Biochemist: The target is sulfurtransferase complex subunit TusC, from Pasteurellaceae: MIKLAFIFRQAPHGSSISREGLDALLAATAFCNEDEIAVFFLEDGVFNLLNQQKPEIILQKDFISTFKLLDLYEIEQRYICRQSCEKYQLNSQDFIISCQKIDRTLLLQKLNQAEKILTF

The starting minibinder is: GRRFSRRYRKRRGVFPITAISDDDNPKIWRAVIVFEGGADPDSPEVRAEDHEAIREWLKAFLASD

A model of the two together, with the target as the first chain:
Amino acid sequence: MIKLAFIFRQAPHGSSISREGLDALLAATAFCNEDEIAVFFLEDGVFNLLNQQKPEIILQKDFISTFKLLDLYEIEQRYICRQSCEKYQLNSQDFIISCQKIDRTLLLQKLNQAEKILTF
Amino acid sequence: GRRFSRRYRKRRGVFPITAISDDDNPKIWRAVIVFEGGADPDSPEVRAEDHEAIREWLKAFLASD
């Protein structure tokens, strides 16, 4: 059962919204079990998961440590929209963590099962 | 939409955390979490204070109707 779902729909550039969402998600692990939390990436939100391969970007600590923390906190309910990945021609090799790639329709059905949803 | 807001005292002031529900799907809330300006955002002390406030807010939010 999903008690709290987090939706990331915006790219990390130009605002603090992705940091706000990640901080809230990690804070939720203090009082929700990991199986009560689910994370959804769709639309421009998929860019939050891109790995960093350019030397000048490697010096930015935020990319190295932020969403990879989902593995450390054992948040296994991680979903990414297949249509969004196809739109931007992204594959699993482009991402810093693995997510279950699912159709937009199934993603929305899983979201509808959550008790509460925070979108970023 | 509905509003769920709390204010939290930090070492350098008070900041609000607010969520506003979507009119069409009331389960969906957009949150605004104000990060303290002027401080090093990568500082462990700053992050710990922010996370403590966020945890208290989320606890109250999940308990609300």

Structural biologist: Every structure and outcome here reflects a computed view of the interface, not a laboratory measurement.

Biochemist: Does F61Q reduce the binder's affinity for the target?

Structural biologist: Yes, predicted affinity falls sharply. In the starting design, our first template, helix residue F61 rests against target K116 and L118. Glutamine leaves no reliable pose, probably because it cannot replace that nonpolar packing.

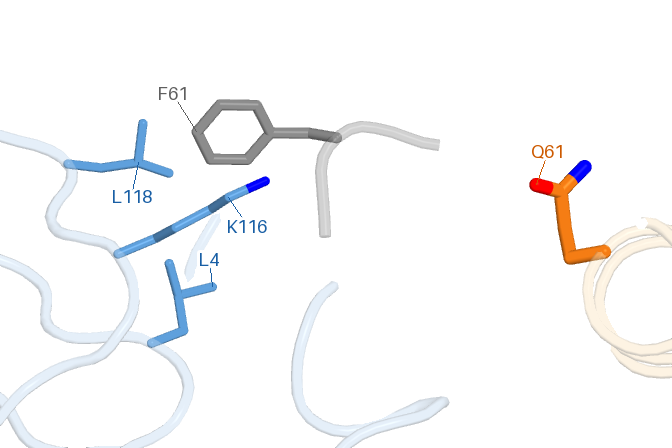
F61Q beside target L4, K116 and L118, with the old side chain gray, the new one orange and target residues blue. Dashes in these pictures mark polar contacts in a single prediction; some don't hold up in repeat predictions, and the text doesn't count them.

Biochemist: Would you keep or drop I28R+W29Q+I33W?

Structural biologist: Drop it; modelled binding suffers badly. On the binder's strand, I28 touches target I117, W29 pairs its backbone with target I117 and T119, and I33 meets target E20. The candidate has no convincing placement, perhaps through disturbed strand pairing, though no single edit can be blamed.

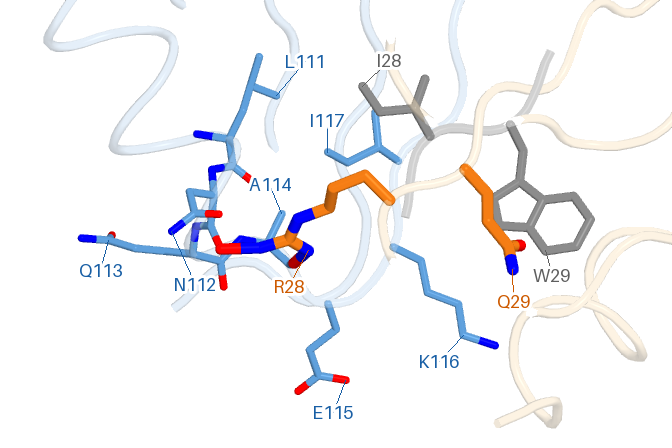
I28R+W29Q near target N112, A114 and I117.

Biochemist: Does I54T tend to improve or spoil binding?

Structural biologist: It tends to spoil it in the prediction. Like isoleucine, threonine on the binder's helix touches target D23 and A24, but it is smaller and more polar, so may fit less snugly. Binder I33 and F35 also lose contacts with target E20.

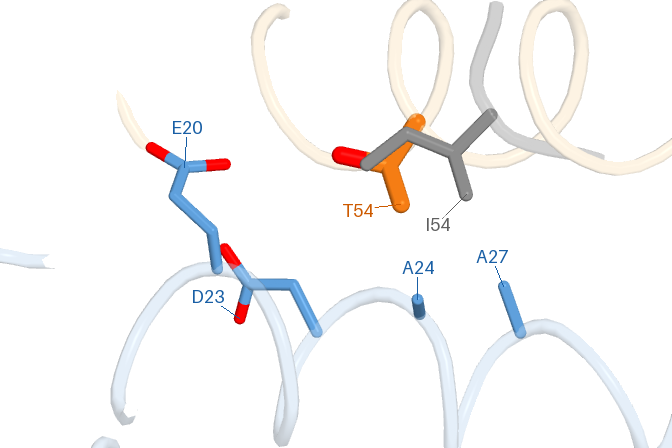
I54T with target E20, D23, A24 and A27.

Biochemist: What's the binding outcome of W29Y+L58V+F61S?

Structural biologist: A large predicted reduction, with no dependable pose. Besides altering the pairing strand, this shrinks binder L58, which covers target A27, A28 and F31, and removes the ring lying against target L118. Lost hydrophobic packing is a plausible cause.

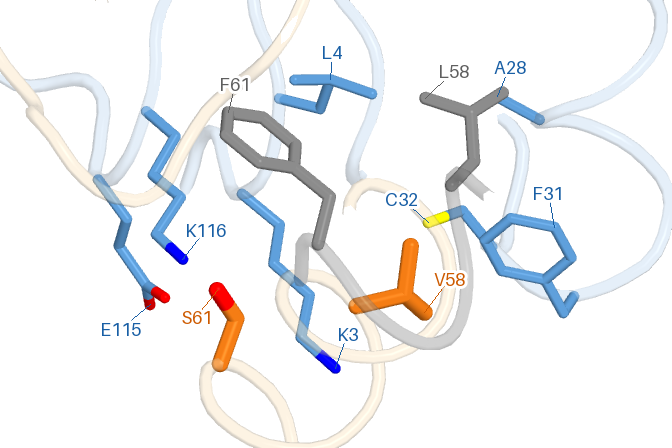
L58V+F61S near target L4, A28, F31 and K116.

Biochemist: Does R30Y+I54R+R55W reduce affinity?

Structural biologist: Yes, computed affinity drops steeply, and the docking becomes uncertain. In the template, R30 touches target T119, while I54 and R55 face the target helix from D23 to F31. Arginine may be too long for the spot beside target A24, but its effect isn't isolated.

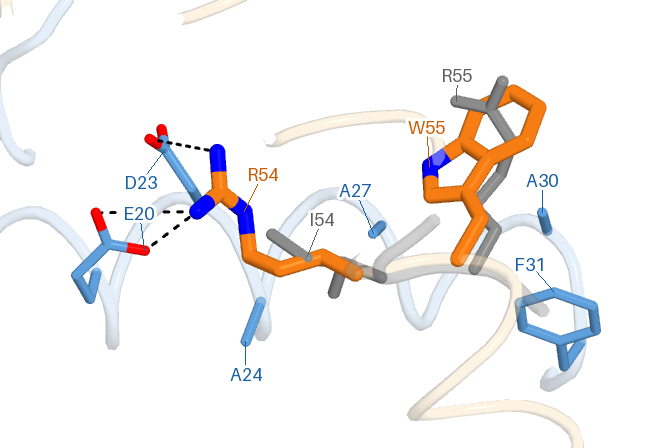
I54R+R55W beside target D23, A24, A27 and F31.

Biochemist: Would you keep or drop K59L+F61Y+L62V?

Structural biologist: Drop it; predicted binding is far weaker, with no trustworthy pose. Binder K59 and L62 normally lean on target F31, and L62 also reaches target L4. An added hydroxyl at 61 or a shorter branch at 62 might upset this largely nonpolar patch.

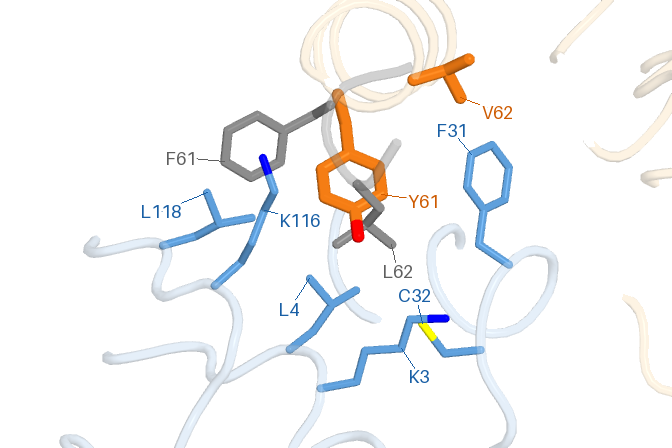
F61Y+L62V with target L4, F31, K116 and L118.

Biochemist: Is I33R likely to improve or spoil binding?

Structural biologist: It is predicted to spoil it. Arginine on the strand still touches target E20 and adds a hydrogen bond to target S16, but the backbone hydrogen bond to E20 disappears. The exchange appears unfavorable.

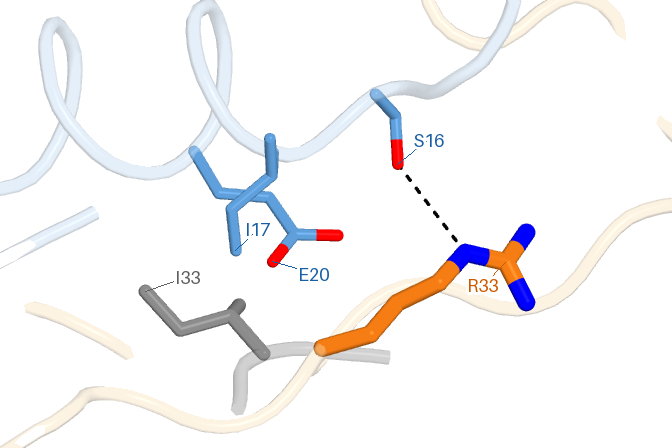
I33R near target S16, I17 and E20.

Biochemist: What's the outcome of I28L?

Structural biologist: No meaningful shift in modelled binding, so the template stays. Leucine preserves the strand's contact with target I117 and also reaches T119, suggesting that either aliphatic side chain serves.

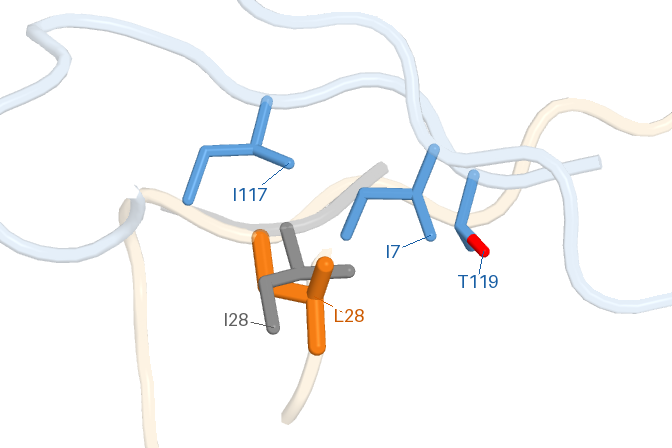
I28L beside target I7, I117 and T119.

Biochemist: Does D50K reduce affinity?

Structural biologist: No, predicted affinity rises greatly, and this becomes the template. Aspartate at this helix position has no consistent target partner, whereas lysine forms a salt bridge with target E20. Positive charge near that acidic surface apparently outweighs the E20 contacts lost by binder I33 and F35.

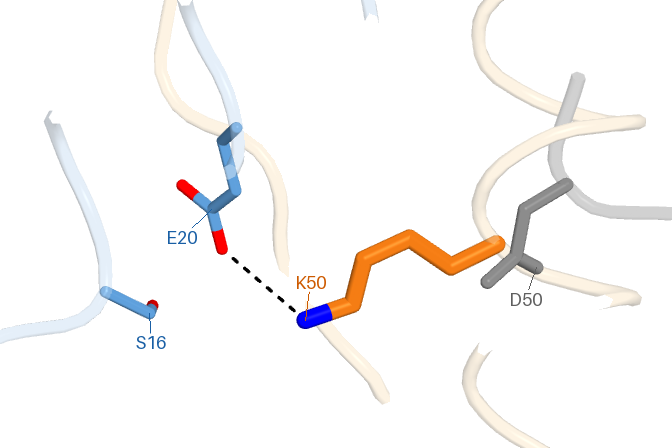
D50K with target S16 and E20.

Biochemist: Would you keep or drop R30M+I33E+R47D?

Structural biologist: Drop it; computed binding suffers heavily. Methionine still touches target T119, and aspartate at 47 removes a positive charge near target R19 without finding a partner. Glutamate at 33 puts negative charge beside target E20, making repulsion a likely but unproven culprit.

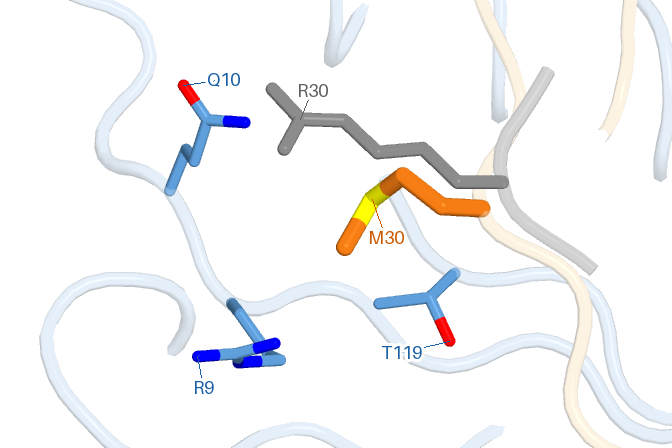
R30M near target R9, Q10 and T119.

Biochemist: Does R55V tend to improve or spoil binding?

Structural biologist: It tends to improve predicted binding, and it joins the template. Arginine here touches only target F31, while valine meets both A27 and F31, probably suiting that nonpolar surface. Binder I54 also reaches target A27, and binder K50 switches its salt bridge from target E20 to D23.

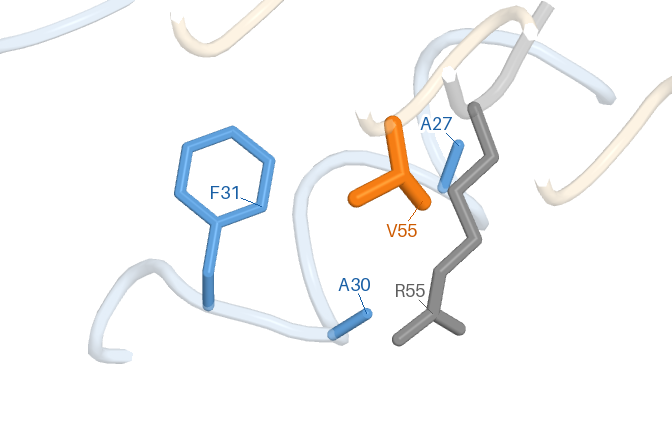
R55V beside target A27, A30 and F31.

Biochemist: What's the binding outcome of R30E?

Structural biologist: A predicted reduction. Glutamate removes the strand's like-charge pairing with target R9 and still touches target T119. However, binder K50 swings from target D23 back to E20, and binder I28 and I54 lose some packing, which may offset any benefit.

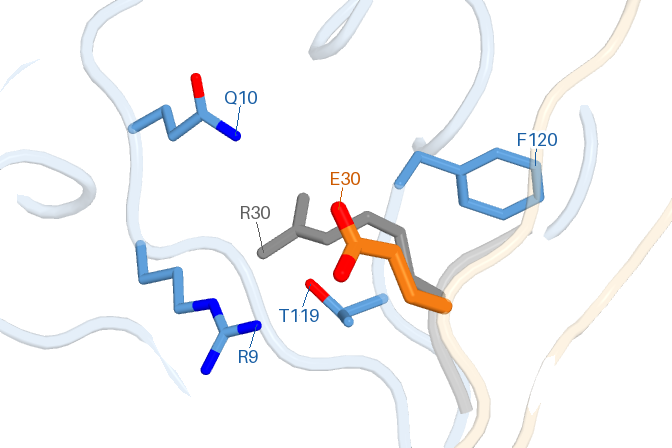
R30E with target R9, Q10, T119 and F120.

Biochemist: Does R30D reduce affinity?

Structural biologist: Yes, modelled affinity decreases greatly, although aspartate forms a salt bridge with target R9. Binder K50 again leaves target D23, and binder H51 and I54 both lose target A27. Acid at 30 may shift how the helix sits, but the contacts don't fully explain so large a drop.

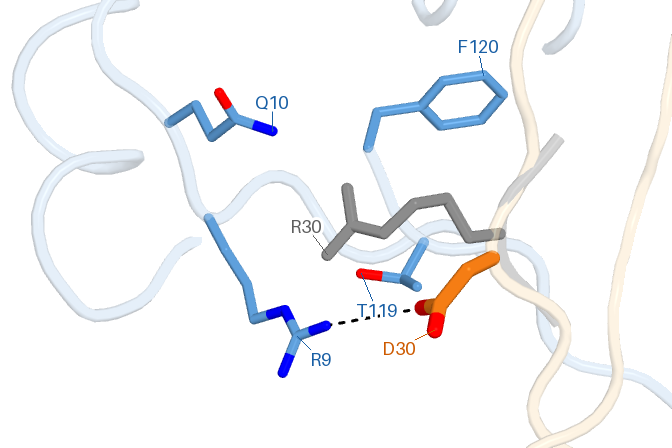
R30D with target R9, Q10, T119 and F120.

Biochemist: Would you keep or drop V55W?

Structural biologist: Drop it; binding is expected to suffer. Tryptophan retains target A27 and F31 and adds A30, yet its bulk may displace neighbors. Binder H51 comes off target A27, and binder D42 and K50 lose their salt bridges to target R19 and D23, with the lysine returning to target E20.

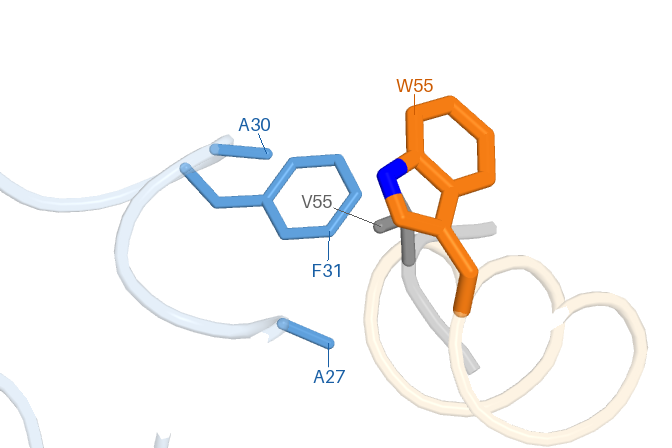
V55W beside target A27, A30 and F31.

Biochemist: Is S43V likely to improve or spoil binding?

Structural biologist: It seems to do neither in the prediction, so serine stays. Neither side chain at this binder loop position makes lasting contact with the target, which probably explains the indifference.

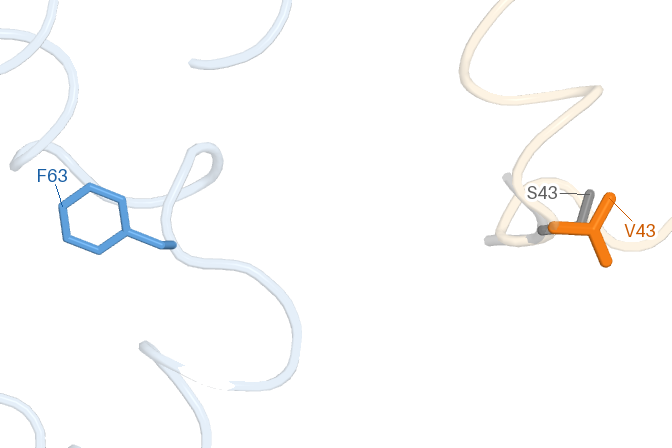
S43V with target F63.

Biochemist: What's the binding outcome of R2K+V32R+R47L?

Structural biologist: A predicted improvement, and all three edits enter the template. On the strand, V32 only grazes target E20, whereas arginine forms a salt bridge with it and lies against target I17. Binder I33 also regains its backbone hydrogen bond to E20. Position 2 stays clear of the target, and 47 trades packing against target F63 for a glancing touch on R19. V32R looks the likeliest contributor, but no candidate tests it alone.

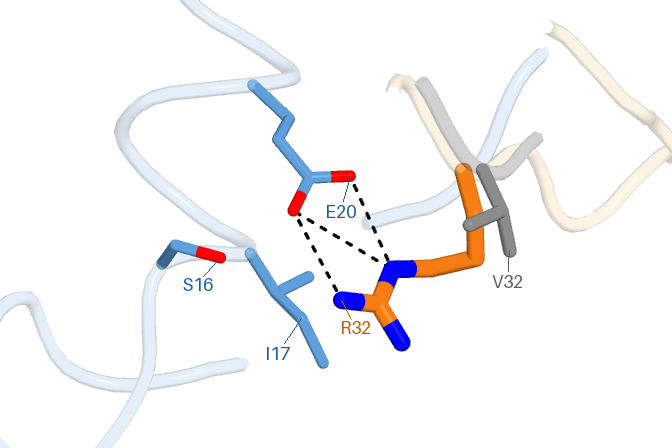
V32R near target S16, I17 and E20.

Biochemist: Does L47A+I54P+V55I reduce affinity?

Structural biologist: Yes, computed affinity falls a long way. Alanine loses the faint contact with target R19, and isoleucine at 55 adds target A30. Proline gives up target D23 and A24 and scarcely reaches A27, while binder K50 loses its salt bridge. Proline lacks the backbone hydrogen a helix needs, so distortion is plausible, though the edits act together.

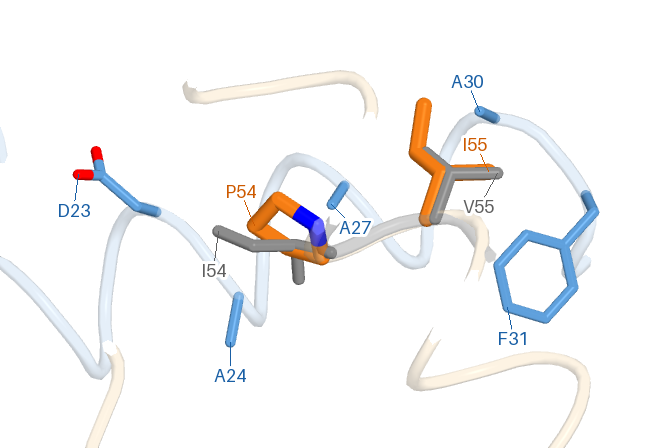
I54P+V55I beside target D23, A24, A27, A30 and F31.

Biochemist: Would you keep or drop L62Q?

Structural biologist: Either way; predicted binding hardly shifts, and the template retains leucine. Near the end of the binder's helix, L62 touches target L4, F31 and K116. Glutamine instead meets target K3 and hydrogen bonds to target E115, perhaps compensating for the lost packing.

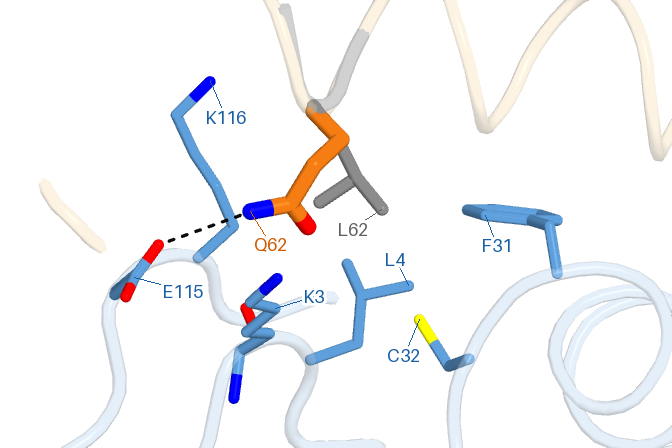
L62Q among target K3, L4, F31, E115 and K116.

Biochemist: Which design comes out best overall?

Structural biologist: The one carrying R2K+V32R+R47L+D50K+R55V, predicted to bind far better than the start: GKRFSRRYRKRRGVFPITAISDDDNPKIWRARIVFEGGADPDSPEVLAEKHEAIVEWLKAFLASD

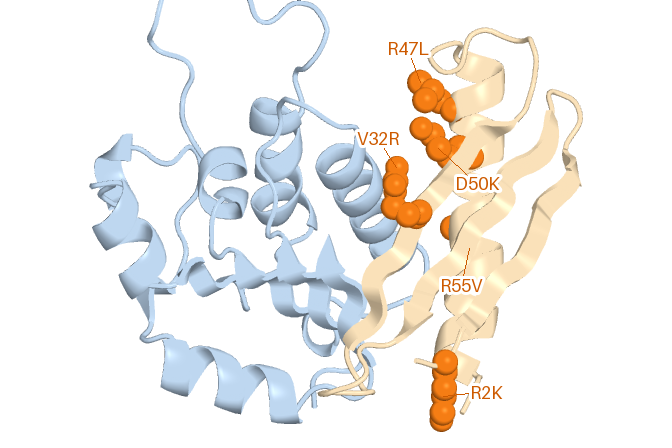
The whole final complex, with the target pale blue, the binder pale orange and side chains that differ from the start as orange spheres.

Biochemist: What does this target want from a binder?

Structural biologist: The predictions favor a strand that pairs with target I117 and T119 through the backbones of binder K27 and W29, with isoleucine or leucine between them. Beside it, they favor a hydrophobic helix face. Binder I54, a compact V55 and L58 cover target A24, A27, A28 and F31, while binder F61 lays its ring against target K116 and L118. They also favor positive charge facing target E20 and D23, supplied by binder K50 and probably helped by binder R32.

Binder position 43 tolerates valine, and 62 tolerates glutamine. The predictions argue against glutamine at 61, threonine at 54, arginine at 33 and long or bulky side chains at 55. Proline at 54 and glutamate at 33 look risky too, though they appear only alongside other edits. Acidic residues at 30 are disfavored, even when one gains a salt bridge to target R9.